User: The target is a DNA-binding MarR family transcriptional regulator.

Target sequence: MPSSLLLLLKQAERRIELGLQPLLDEFGLSIEQWRVISVLHEEPGQPMSILAEAAVLPAASLTRHVDKLVERGLVLRRIHPDDKRRIVTALSSVGGTVADRIAAAQRDLEADLADYFQMEIHERSRSATPR

Starting antibody Fv, numbered sequentially along each chain: VH: QVQLQESGPGLVKPSETLSLTCTVSGYSMSSYDAFGWIRQPPGKGLEWIGSIFVGGDTYYNPSLKTRVTISVDTSKNQFSLKLSSVTAADTAVYYCARLMIEMEDGDYYYSHAFDIWGQGTMVTVSS VL: QSALTQPPSASGSPGQSVTISCTGTSSDIGKYDYVSWYQQHPGKAPKLMIYEVSKRASGVPDRFSGSKSGNTASLTVSGLQAEDEADYYCSSVTDSNALVFGGGTKLTVL

Reply: The structures, and every verdict on whether a change strengthens, weakens or preserves binding, are computed rather than measured.

User: I use H: and L: for the antibody's heavy and light chains, and no prefix for the target. H:Ser30, in CDR-H1, only grazes Asp67. Is H:Ser30Gly deleterious to binding?

Reply: No, it is predicted to be neutral, so the starting design remains the parent. Glycine makes no lasting contact, and the serine probably contributes little. Elsewhere, the H:Glu104 salt bridge to Arg85 disappears and the L:Thr94 backbone gains a hydrogen bond to Lys84.

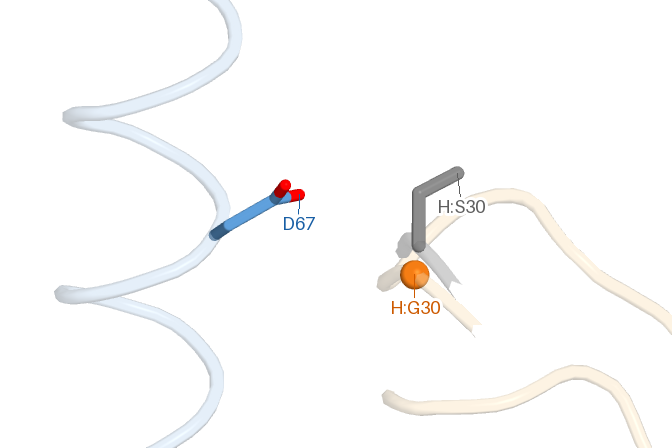
H:Ser30Gly near Asp67, with the old side chain in gray, the new one in orange and the target in blue. In every panel, a dashed line is a polar contact in that particular model; only those that persist from model to model count as bonds in the text.

User: H:Ser31 lies against Val70 and Arg77, hydrogen-bonds to Asp67 and Arg77, and also binds Arg77 through its backbone. Does H:Ser31Gly improve binding over the parent?

Reply: No, predicted binding is on a par, and the parent stays. Only the backbone bond survives at this position, suggesting that the hydroxyl is dispensable. The same distant changes appear at H:Glu104 and L:Thr94.

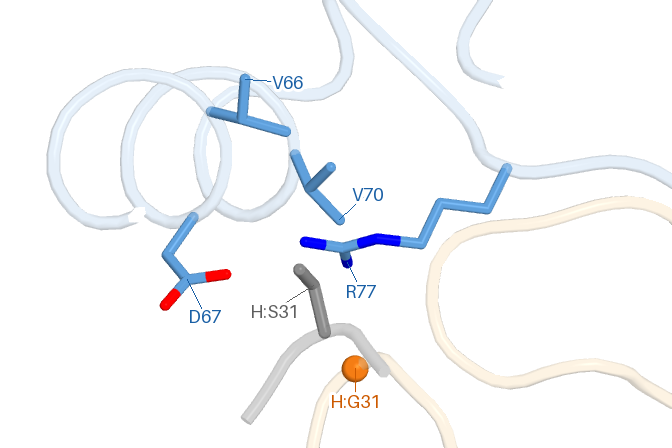
H:Ser31Gly with Asp67, Val70 and Arg77.

User: L:Tyr34, in CDR-L1, rests against Lys84 and Arg85 and hydrogen-bonds to the Arg85 backbone. Rate L:Tyr34Phe as positive, negative or null for affinity.

Reply: Positive, by prediction, and this candidate becomes the parent. Phenylalanine loses the hydrogen bond but still touches both residues. The L:Thr94 bond to Lys84 appears, while H:Ser31 loses its backbone bond to Arg77. The ring may be what matters, since it can cover the hydrocarbon stems of lysine and arginine, though the contacts don't fully explain the gain.

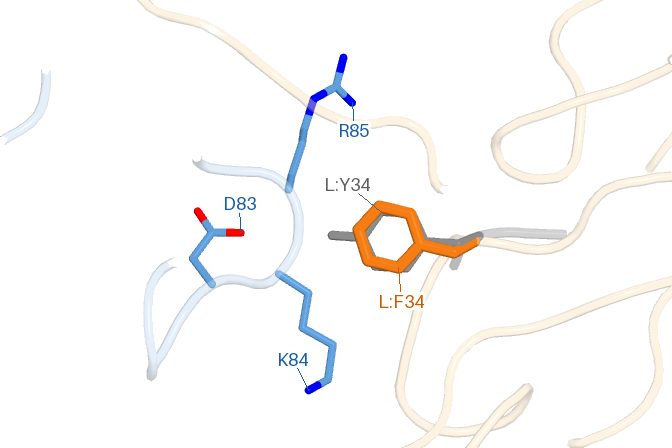
L:Tyr34Phe with Asp83, Lys84 and Arg85.

User: Nearby, L:Tyr32 also leans on Lys84. How does L:Tyr32His compare with the parent in affinity?

Reply: It closely matches the parent in the prediction and is not kept. Histidine still meets Lys84, so a smaller, more polar ring seems sufficient. H:Ser31 regains its backbone bond to Arg77.

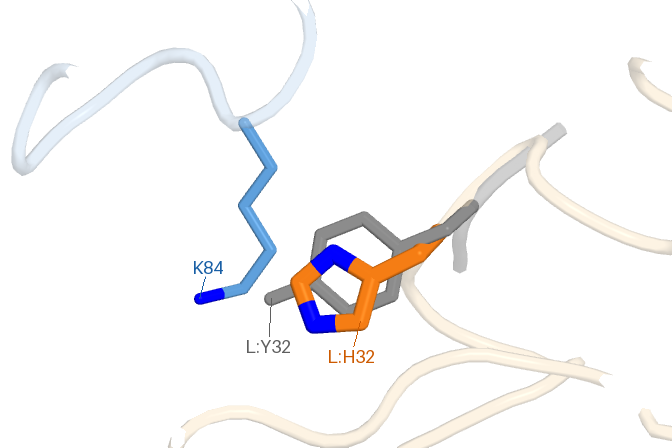
L:Tyr32His beside Lys84.

User: H:Tyr108, in CDR-H3, brushes Arg85, Arg86 and Ile87. Does H:Tyr108Trp leave affinity intact?

Reply: Yes, computed affinity is intact, and the parent is unchanged. Tryptophan touches those residues just as lightly, although H:His112 gains contact with Lys84. The larger ring apparently finds little more to grip.

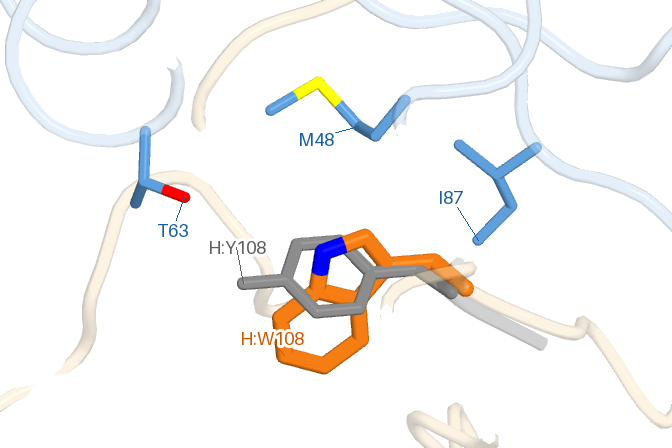
H:Tyr108Trp with Met48, Thr63 and Ile87.

User: In the parent, H:Ser31 hydrogen-bonds to Asp67 and touches Val70, H:Phe53 in CDR-H2 covers Ile79 and Ile87, and H:Asp105 in CDR-H3 skims Ser49. Does H:Ser31Ala/Phe53Leu/Asp105Asn bind more tightly or more loosely?

Reply: More tightly, the prediction says, so all three mutations pass into the new parent. H:Ala31 only grazes Asp67 and Arg77, H:Leu53 lies against Arg78, and H:Asn105 has no lasting contact. H:Asp57 now touches Arg78 and forms a backbone-to-backbone hydrogen bond with Arg77, while H:Tyr59 bonds to the Ile79 backbone. CDR-H2 seems to settle more closely along this target strand, but no single mutation can take the credit.

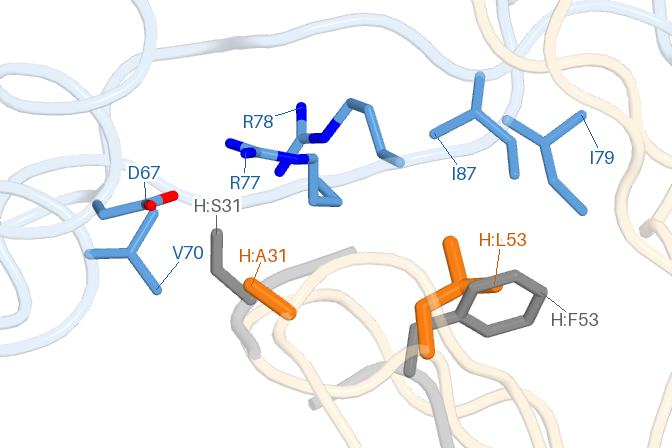
H:Ser31Ala and H:Phe53Leu with Asp67, Val70, Arg77, Arg78, Ile79 and Ile87.

User: H:Ala34, in CDR-H1, has no persistent contact with the target. Is H:Ala34Leu deleterious?

Reply: Yes, it is predicted to be deleterious and is dropped. Leucine just reaches Ile79, and H:Leu53 gains contact with Ile87. However, H:Ile101 and H:Tyr108 both lose their hold on Ile87, including the backbone hydrogen bond from H:Tyr108. The added bulk may push CDR-H3 out of position.

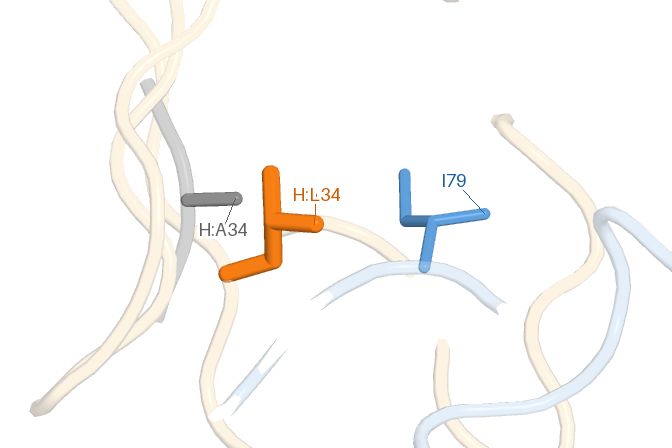
H:Ala34Leu near Ile79.

User: L:Asn97, in CDR-L3, touches Ile79 and hydrogen-bonds to Lys84. Does L:Asn97Arg improve on the parent's binding?

Reply: No, predicted binding declines, so asparagine stays. Arginine bonds to the Ile79 backbone and touches Ile79 and Lys84, but the hydrogen bond to Lys84 is gone. L:Val93 and L:Thr94 also lose their contacts with that lysine. A long, positive side chain probably disturbs the site that holds it.

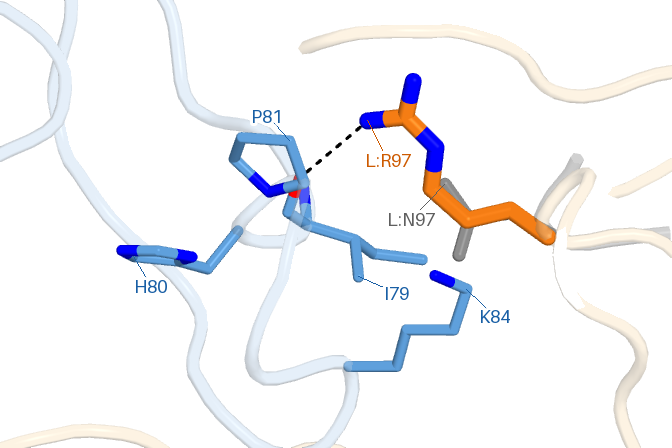
L:Asn97Arg with Ile79, His80, Pro81 and Lys84.

User: H:Tyr110, in CDR-H3, sits against Ile79 and Ile87, and its backbone pairs with that of Arg85. Is H:Tyr110Ser positive, negative or null for affinity?

Reply: Most likely positive, according to the prediction, and it becomes the parent. Serine gives up Ile79 but keeps the backbone bond and the Ile87 contact. H:Leu53 now reaches Ile87 too, although H:His112 no longer lies against Lys84 and L:Thr94 loses its bond to it. Removing the ring may relieve crowding around Ile87.

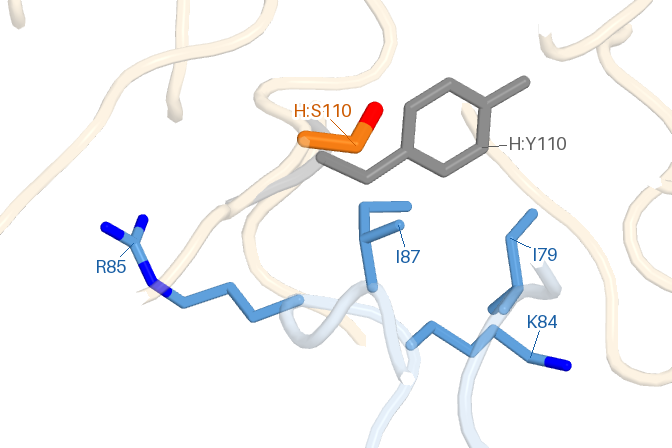
H:Tyr110Ser with Ile79, Lys84, Arg85 and Ile87.

User: In the same loop, H:Gly106 grazes Met48. H:Asp107 hydrogen-bonds to the backbones of Met48 and Ser49 and to the Ser49 side chain, and H:Tyr108 touches Ile87 and pairs with its backbone. How does H:Gly106Asp/Asp107Gly/Tyr108Met compare with the parent?

Reply: Its predicted affinity falls short, and none of the three is kept. H:Met108 preserves both Ile87 interactions and adds Arg77, but H:Gly107 has no lasting contact and H:Asp106 only skims Pro47, Met48 and Ser49. H:Ile101 loses Ile87, and L:Lys55 is no longer near the like-charged Arg85. Losing the hydrogen bonds of H:Asp107 is a plausible cause, since a carboxylate suits exposed backbone amides at the start of a helix, but that mutation is not tested alone.

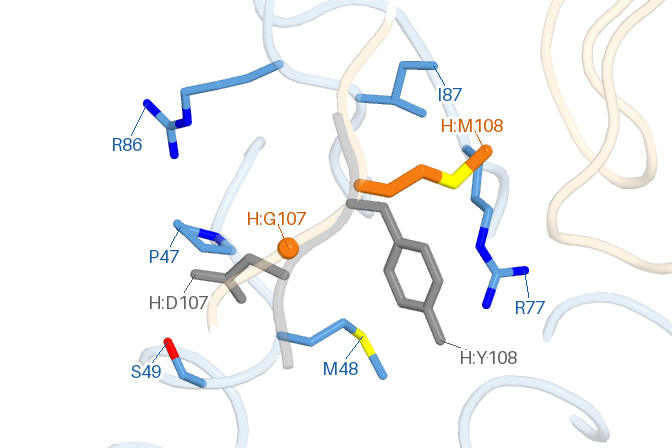
H:Asp107Gly and H:Tyr108Met with Met48, Ser49, Arg77, Arg86 and Ile87.

User: H:Met100, in CDR-H3, makes no sustained target contact. Does H:Met100Ile leave affinity intact?

Reply: Yes, modelled affinity holds, and the parent stays. Isoleucine also sits clear of the target, so this hydrophobic swap probably goes unfelt at the interface.

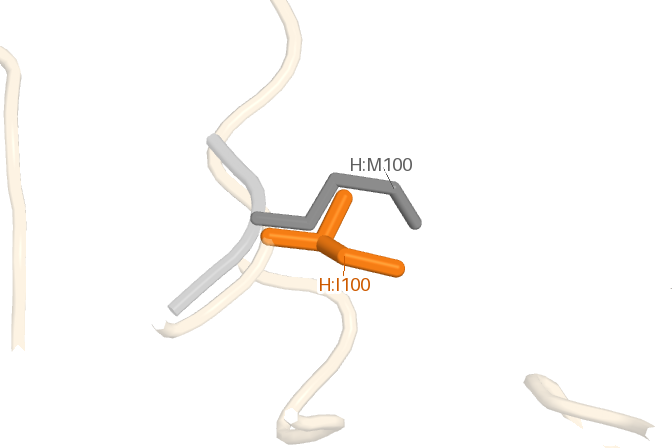
H:Met100Ile, with no target residue close enough to draw.

User: H:Asp33, in CDR-H1, likewise has no regular partner on the target. Does H:Asp33Asn bind more tightly or more loosely?

Reply: Neither; it is expected to bind about as well and is not adopted. Asparagine finds no partner either, and the negative charge seems unimportant here despite the basic target surface.

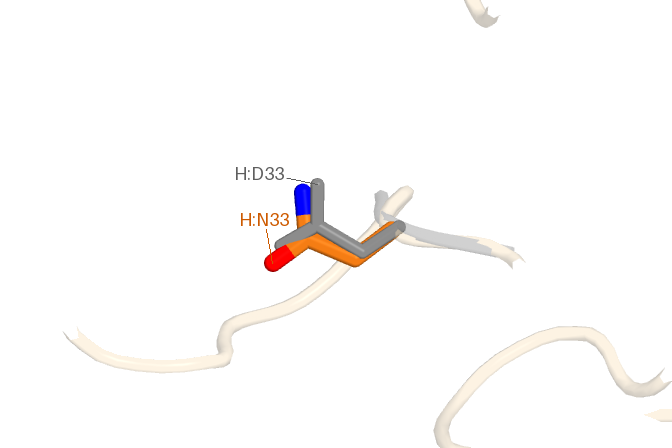
H:Asp33Asn, with no target residue in range.

User: H:Met29, also in CDR-H1, has no lasting contact with the target. Is H:Met29Ile deleterious?

Reply: No, it is computed to be neutral, leaving the parent as it is. Isoleucine adds no contact, and presumably supports the loop about as well as methionine.

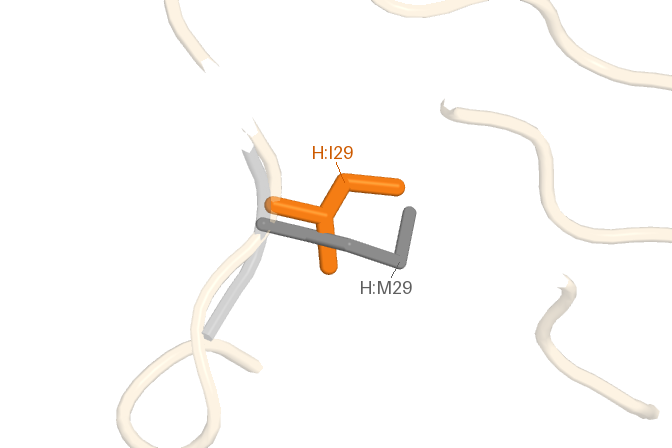
H:Met29Ile, with no target residue near enough to show.

User: H:Thr58 lies between two contacting residues of CDR-H2 but does not engage the target itself. Does H:Thr58Ala improve binding?

Reply: No, predicted binding is level with the parent's, and threonine stays. Alanine also makes no contact, so this side chain appears to matter little. L:Lys55 again parts from Arg85, without evident benefit.

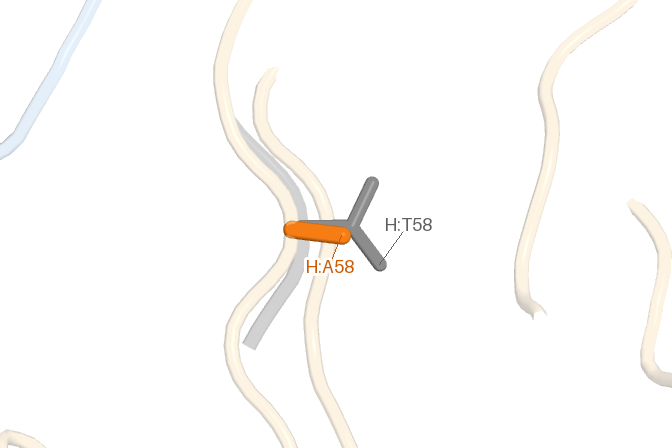
H:Thr58Ala, with no target residue close enough to appear.

User: Which design is best overall, and what does this target want from a binder?

Reply: The best combines L:Tyr34Phe, H:Ser31Ala/Phe53Leu/Asp105Asn and H:Tyr110Ser. It is predicted to bind far better than the starting design, with moderate confidence in the modelled interface.

Its sequence is: VH: QVQLQESGPGLVKPSETLSLTCTVSGYSMSAYDAFGWIRQPPGKGLEWIGSILVGGDTYYNPSLKTRVTISVDTSKNQFSLKLSSVTAADTAVYYCARLMIEMENGDYYSSHAFDIWGQGTMVTVSS VL: QSALTQPPSASGSPGQSVTISCTGTSSDIGKYDFVSWYQQHPGKAPKLMIYEVSKRASGVPDRFSGSKSGNTASLTVSGLQAEDEADYYCSSVTDSNALVFGGGTKLTVL

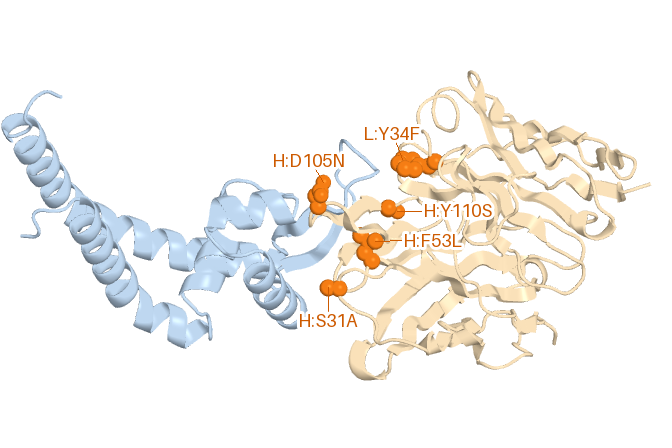
The final complex, with the target in pale blue, the binder in pale orange and the changed side chains as orange spheres.

The predictions favor backbone hydrogen bonds along two stretches of the target. H:Gly55, H:Asp57 and H:Tyr59 follow Arg77 to Ile79, with H:Asp57 also forming a salt bridge to Arg78, while H:Tyr108 and H:Ser110 pair with Ile87 and Arg85. Around Ile87, they favor the aliphatic H:Leu53 and H:Ile101 beside a small residue at H:110. H:Asp107 is worth keeping as an acceptor for Met48 and Ser49.

The basic Lys84 and Arg85 loop suits rings along its side chains and neutral or acidic partners for its charges. That means phenylalanine at L:34, tyrosine or histidine at L:32, and L:Asn97 for Lys84, with L:Glu52 forming a salt bridge to Arg85.

The predictions disfavor added bulk at H:34, arginine at L:97 and the combined rewrite of H:106 to H:108. Conservative swaps away from the target leave predicted binding about the same.